Mutations in a minibinder directed against an AAA family ATPase

The target was an AAA family ATPase from Micrococcales, possibly a single domain of the protein.

Target sequence: MRIAVSGAHATGKTTLIGDYLDERSGVEHVPDPFELVEHAASAPGFEEFAQQLLVSARTLSASTPGAARIIERTPLDFVAYLNALHDLGRTAHPAPDELVAVAEDALAHLDLWVVLPIEHRDPTAPGPDEDLPLRRAMNDALLELVDAADLARHTRVIEITGSRSERLRRLLAESG

Starting minibinder: RRRRYSDEERREFEERIFKAFAKLMGRDVEDDDALRERASNFVDFLIDSFPDDDDFLENFLDALENILR

In silico complex, binder last:
Amino acid sequence: MRIAVSGAHATGKTTLIGDYLDERSGVEHVPDPFELVEHAASAPGFEEFAQQLLVSARTLSASTPGAARIIERTPLDFVAYLNALHDLGRTAHPAPDELVAVAEDALAHLDLWVVLPIEHRDPTAPGPDEDLPLRRAMNDALLELVDAADLARHTRVIEITGSRSERLRRLLAESG
Amino acid sequence: RRRRYSDEERREFEERIFKAFAKLMGRDVEDDDALRERASNFVDFLIDSFPDDDDFLENFLDALENILR
Repeated sequence: MRIAVSGAHATGKTTLIGDYLDERSGVEHVPDPFELVEHAASAPGFEEFAQQLLVSARTLSASTPGAARIIERTPLDFVAYLNALHDLGRTAHPAPDELVAVAEDALAHLDLWVVLPIEHRDPTAPGPDEDLPLRRAMNDALLELVDAADLARHTRVIEITGSRSERLRRLLAESG
Repeated sequence: RRRRYSDEERREFEERIFKAFAKLMGRDVEDDDALRERASNFVDFLIDSFPDDDDFLENFLDALENILR
């Protein structure tokens, strides 16, 4: 089963994926294409998120049906970041339709798309250097994309909320 | 005249974007008119979005092609 986990930074994607991998053997783990460790670089802008979008789309397209994979993020995460930058007035344009189309086409290479929204009583503890306005704006943009998605017939999307153990239980139940 | 790129330069950028998009789709499609239109629109978008950065498009395409090898 080909699984990807989307969500804004600091929503617990890495923890859920780690917990899943502890319960399932033989699953390829594909980490976040941009761990962002960089250096003291300025905040990411259009170029950085557009490049990450294309890397993510390539990663999804490289898998085959029947592969057992869990991937941190989808190209639509980066569409959401581009739209969030625009919503915050940090860039002149939202994600261009051409990149949105590339991202949407790549999702056909998933069997299960898992979305981790920021919850109303946000239990996550973002780090001291997290860009909180961007985190919220990206979450809002991502949920709009989820609502608008026209997914392939074999691709399901689910939103997972709750405690760490509840999230893992739901993911294990949906992935069979 | 504020013409930043010749018709030939624009066609070259368009071909580079077209090849990148085709590679992402896992297809070798020289005659996909819809994909060529997408590539052309994306080149126009990049040119219009960064009017004062004469090196942006070349640097972006170089980085993208390196990622997609």

All structures and binding effects described here were predicted computationally, and none was measured in a laboratory.

In trial 1, given the binder mutations asparagine 66 to arginine and arginine 69 to alanine, the variant was expected to surpass the starting design in binding. The start had no reliable placement on the target. In the variant, the backbone of terminal Ala69 hydrogen-bonded to target Arg58, while binder Arg66 made no lasting contact. Removing a positive side chain near Arg58 may have helped, although the mutations were not tested separately. This variant became the working design.

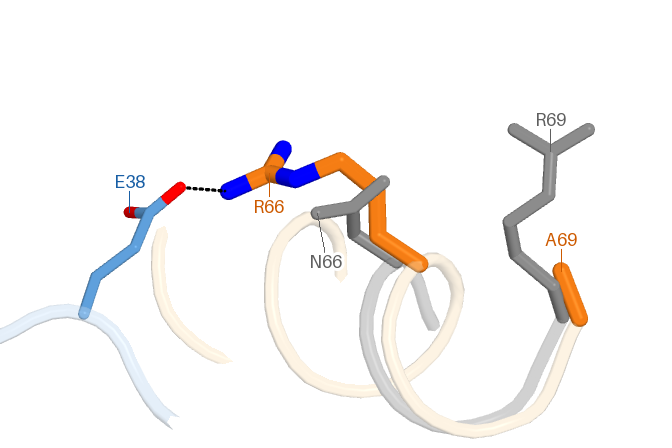
Arginine 69 to alanine and asparagine 66 to arginine are shown with target Glu38, with old side chains gray, new ones orange and target residues blue. Here and below, any dashes link polar atoms that lie close in one sampled model; only those that persist from model to model count as bonds in the text.

Trial 2 changed phenylalanine 56 to threonine and leucine 64 to histidine, and predicted affinity decreased sharply. These residues of the binder's third helix had packed against target Glu47 and Leu54, respectively. The variant could not be placed with confidence, plausibly because the more polar replacements offered less hydrophobic surface.

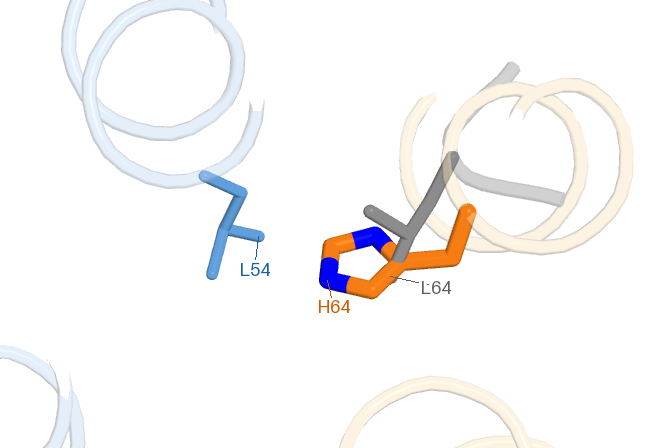
Leucine 64 to histidine is shown with target Leu54, overlaid on the earlier design's pose.

Trial 3 combined arginine 38 to histidine, phenylalanine 45 to tyrosine and phenylalanine 60 to tyrosine, and likely lost heavily to the working design on binding. Binder Arg38 had formed a salt bridge with target Asp105, Phe45 had rested on target Phe46, His93 and Pro96, and Phe60 on target Ala50 and Gln51. No dependable pose remained. Histidine is shorter than arginine and mostly uncharged, and the tyrosine hydroxyls may have been costly to bury.

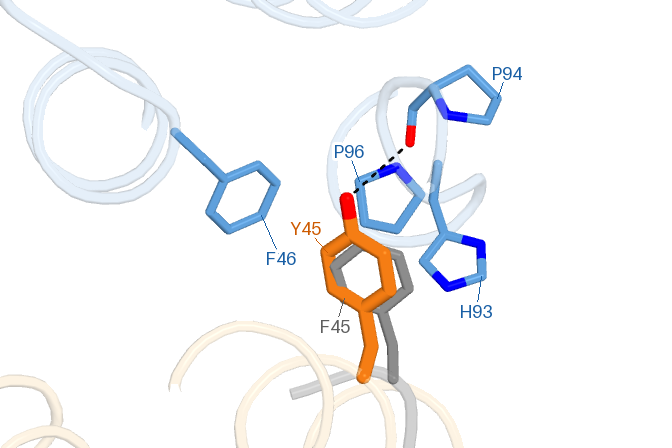
Phenylalanine 45 to tyrosine is shown with target Phe46, His93, Pro94 and Pro96.

When it came to leucine 24 to glutamine, phenylalanine 42 to histidine and phenylalanine 50 to tyrosine in trial 4, modelled binding got much worse. Leu24, in the binder's first helix, had lain against target Leu54, Ala57 and Arg58. Binder Phe42 had covered target Pro96, Glu98 and Leu99, and the loop residue Phe50 had met target Phe46. Adding polar groups at all three largely nonpolar contacts may explain why the pose became uncertain.

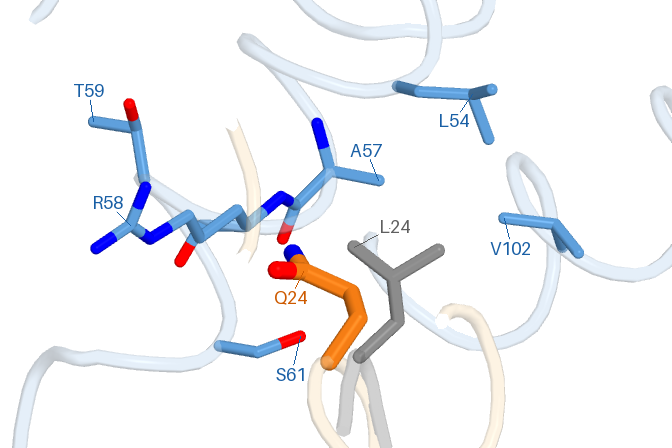
Leucine 24 to glutamine is overlaid on the earlier design's pose, with target Leu54, Ala57, Arg58, Thr59, Ser61 and Val102.

In trial 5, changing phenylalanine 21 to valine, phenylalanine 60 to leucine and leucine 64 to isoleucine greatly decreased the binder's predicted affinity. The original side chains had contacted target Val102, the Ala50 and Gln51 pair, and Leu54, respectively. Although every replacement was hydrophobic, no reliable complex emerged, suggesting that size and shape also mattered.

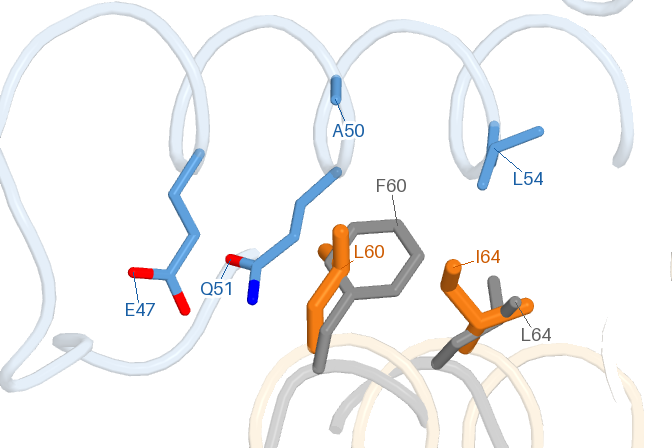
Phenylalanine 60 to leucine and leucine 64 to isoleucine are shown with target Glu47, Ala50, Gln51 and Leu54.

For the trial 6 variant, asparagine 41 to histidine with phenylalanine 42 to leucine, computed affinity declined. Both positions, in the binder's second helix, had touched target Glu98, and Phe42 had also reached Pro96 and Leu99. The new pose was uncertain, perhaps because leucine could not reproduce the ring's broad face.

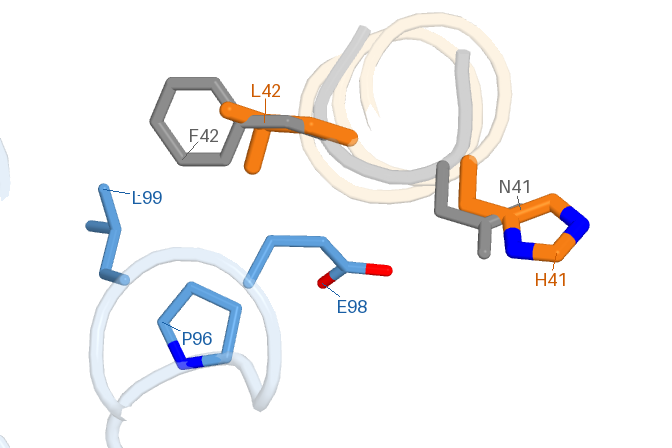
Phenylalanine 42 to leucine and asparagine 41 to histidine are shown with target Pro96, Glu98 and Leu99.

Given methionine 25 to leucine and phenylalanine 42 to methionine, the trial 7 variant was expected to fall short of the working design. It too lacked a trustworthy pose. Binder Met25 had made no persistent target contact, so the loss of the ring against target Pro96 and Leu99 seemed the likelier cause.

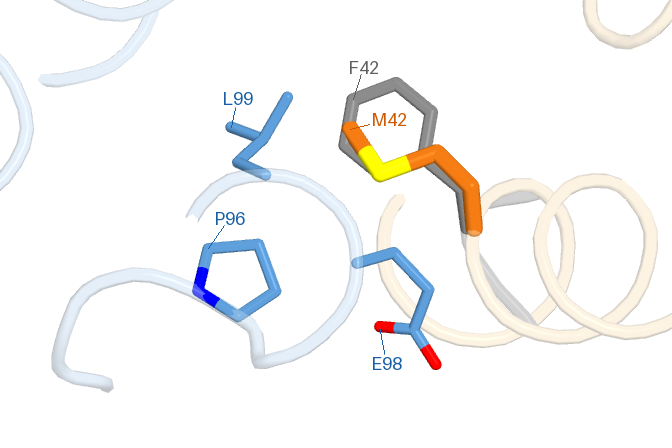
Phenylalanine 42 to methionine is shown with target Pro96, Glu98 and Leu99.

Trial 8 introduced asparagine 41 to threonine, leucine 46 to lysine and phenylalanine 60 to alanine, and predicted affinity decreased steeply. Binder Asn41 had touched target Glu98, and binder Leu46 had packed on target Phe46. Placing a charge at that aromatic contact while removing the ring over target Ala50 and Gln51 could account for the loss of a defined pose.

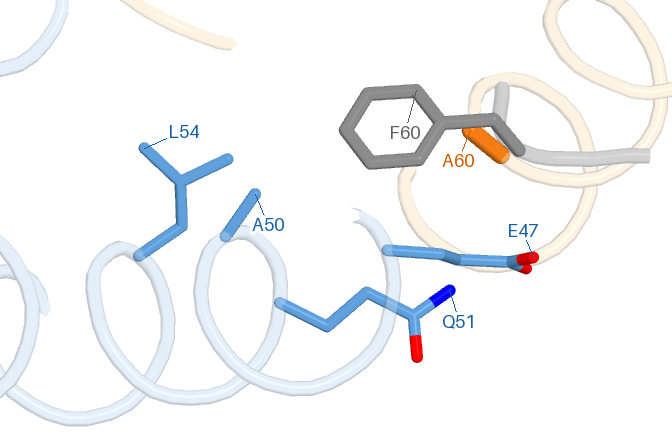
Phenylalanine 60 to alanine is overlaid on the earlier design's pose, with target Glu47, Ala50, Gln51 and Leu54.

Against the working design, trial 9, with lysine 19 to leucine, leucine 24 to alanine and isoleucine 47 to proline, likely lost on binding by a wide margin. Of these binder residues, only Leu24 had steadily contacted the target, around Leu54 and Arg58. The variant had no reliable placement. Proline cannot donate a backbone hydrogen bond and may have distorted the second helix, though its effect was not isolated.

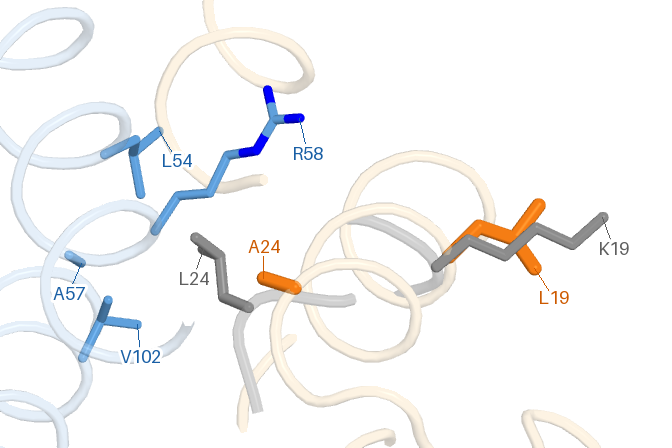
Leucine 24 to alanine and lysine 19 to leucine are overlaid on the earlier design's pose, with target Leu54, Ala57, Arg58 and Val102.

With leucine 24 to tyrosine, arginine 38 to leucine and phenylalanine 42 to arginine in trial 10, modelled binding got far worse. The pose was again unresolved. Binder Leu38 could not preserve the salt bridge to target Asp105, Arg42 brought charge to the contact with target Pro96 and Leu99, and Tyr24 may have crowded target Leu54 and Ala57.

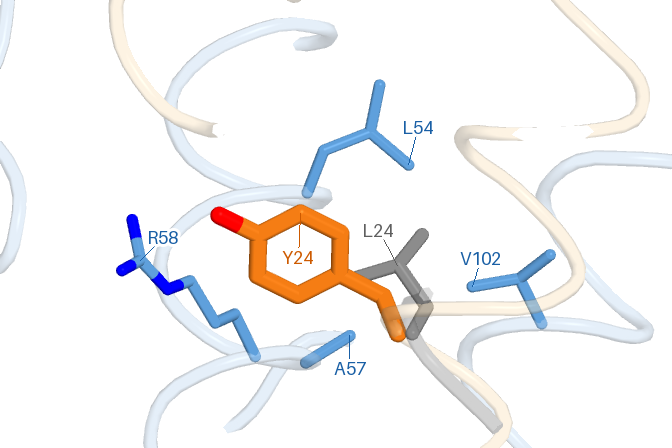
Leucine 24 to tyrosine is overlaid on the earlier design's pose, with target Leu54, Ala57, Arg58 and Val102.

Within the binder, the trial 11 mutations phenylalanine 60 to histidine and leucine 64 to lysine strongly decreased predicted affinity. These positions, one helical turn apart, had covered target Ala50, Gln51 and Leu54. No credible pose survived, probably because polar and charged groups suited this surface poorly. The trial 1 variant remained the working design.

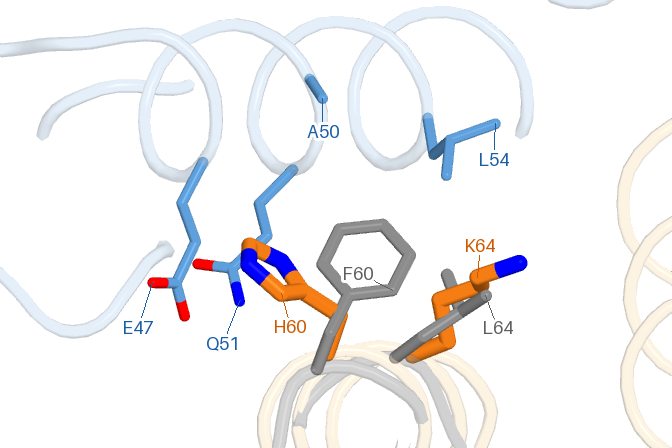
Phenylalanine 60 to histidine and leucine 64 to lysine are overlaid on the earlier design's pose, with target Glu47, Ala50, Gln51 and Leu54.

For the trial 12 variant, carrying leucine 24 to alanine, serine 49 to alanine and alanine 63 to asparagine, computed affinity improved greatly. Binder Ala24 gave up packing on target Ala57 and Arg58, retained contact with Leu54 and a backbone hydrogen bond to Ser61, and added a backbone-to-backbone hydrogen bond with Arg58. Binder Phe21 newly reached target Leu54 and Leu99, and Met25 reached target Val102, suggesting that the smaller side chain let the first helix settle closer.

Binder Asn63 hydrogen-bonded to target Glu47, whereas alanine had only grazed target Gln51, and position 49 still just brushed target His93. No single mutation could be credited, but Ala24 was evidently tolerated, which pointed to its companions as the problem in trial 9. All three mutations were carried into the new working design.

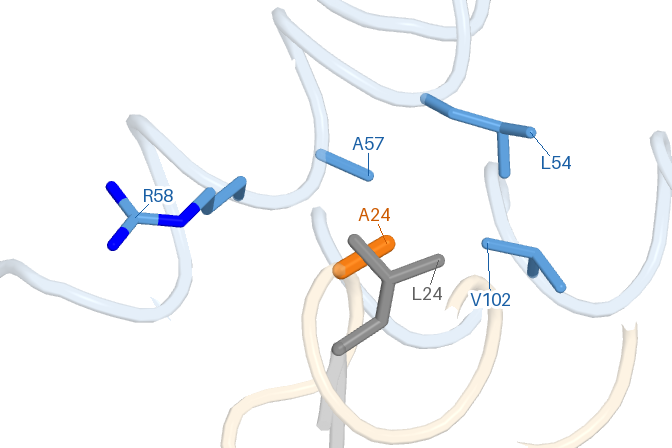
Leucine 24 to alanine is shown with target Leu54, Ala57, Arg58 and Val102.

Given lysine 23 to glutamate and asparagine 63 to threonine, the trial 13 variant was expected to roughly equal the working design. Binder Glu23 replaced a like-charge encounter with target Arg58 by a salt bridge. However, Thr63 packed on target Gln51 instead of bonding to Glu47, binder Arg38 lost its salt bridge to target Asp105, and binder Phe56 left target Phe46. Gains and losses may have cancelled, and neither mutation was kept.

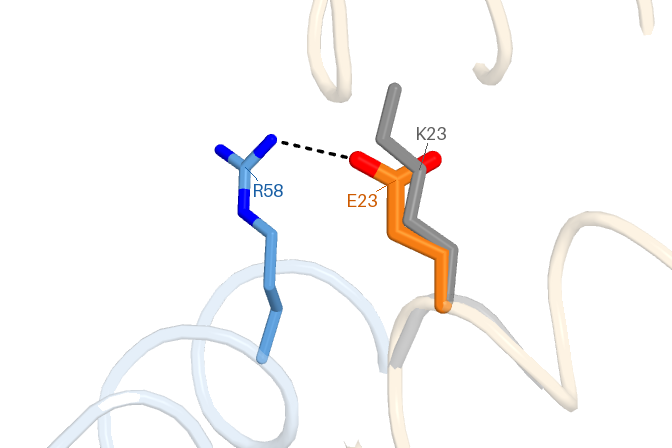
Lysine 23 to glutamate is shown with target Arg58.

Trial 14 changed asparagine 41 to lysine and proline 51 to lysine, and predicted affinity was essentially maintained. Like asparagine, binder Lys41 packed on target Glu98, forming no salt bridge, and loop position 51 still made no steady contact. Elsewhere, binder Leu68 gained target Leu54, Lys23 no longer held its charge near target Arg58, and Phe60 lost its contacts with target Gln51. The working design was unchanged.

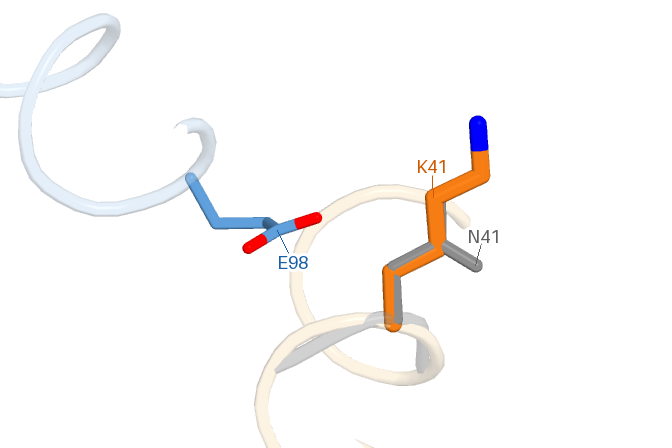
Asparagine 41 to lysine is shown with target Glu98.

Against the working design, the trial 15 combination of arginine 27 to leucine, phenylalanine 42 to isoleucine and phenylalanine 56 to methionine likely lost on binding. Leu27, in a binder loop, forfeited a salt bridge to target Asp105. Ile42 no longer reached target Phe46 or Leu99, and Met56 also lost target Phe46. Several other contacts disappeared, including the hydrogen bond from binder Asn63 to target Glu47. A new hydrogen bond between binder Asn41 and target Glu98 apparently did not compensate.

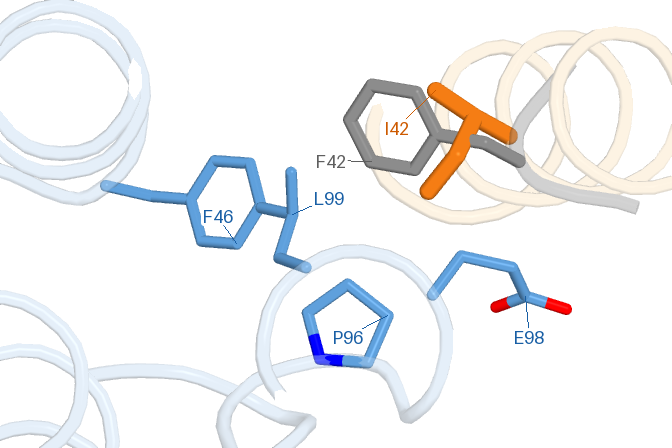
Phenylalanine 42 to isoleucine is shown with target Phe46, Pro96, Glu98 and Leu99.

When it came to leucine 46 to phenylalanine, phenylalanine 60 to tryptophan and leucine 68 to tyrosine in trial 16, modelled binding got worse. Binder Trp60 and Tyr68 both added packing on target Leu54 and hydrogen-bonded to the target backbone, at Glu47 and Leu54 respectively. Yet binder position 46 now only grazed target Phe46, binder Phe42 lost that ring, and the salt bridge from binder Arg38 to target Asp105 disappeared. The bulkier side chains may have displaced the second helix, and they were not kept.

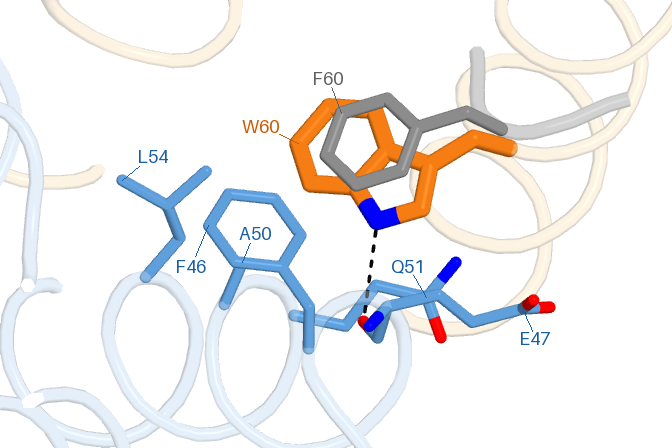
Phenylalanine 60 to tryptophan is shown with target Phe46, Glu47, Ala50, Gln51 and Leu54.

The best design overall was that of trial 12, which retained both trial 1 mutations. It had a confidently modelled interface and was predicted to bind far better than the start.

Final minibinder: RRRRYSDEERREFEERIFKAFAKAMGRDVEDDDALRERASNFVDFLIDAFPDDDDFLENFLDNLERILA

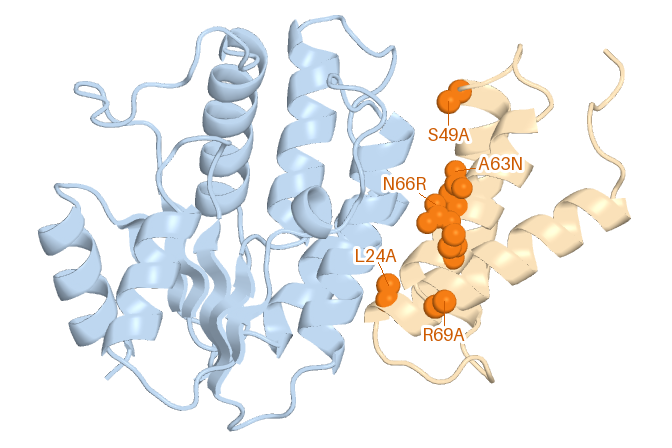
The final complex is shown with the target pale blue, the binder pale orange and side chains differing from the start as orange spheres.

For this target, the predictions favored a closely fitted hydrophobic surface across all three binder helices. Binder Phe42, Phe45, Leu46, Phe50 and Phe56 gathered around target Phe46, while Phe60 covered target Ala50 and Gln51. Binder Phe21, Met25, Leu64, Ile67 and Leu68 together covered target Leu54, Val55, Leu99 and Val102. The favored design also had a small residue at position 24, arginines at 27 and 38 facing target Asp105, and an asparagine at 63 bonded to target Glu47.

Binder positions 23, 41, 51 and 63 accepted some substitution. Although mutations were always tested in combination, the predictions argued against replacing Phe42 or Phe60, even with other hydrophobic residues, and against polar groups in the nonpolar contacts, loss of either arginine, proline within the second helix, or added bulk that won new contacts at the expense of existing ones.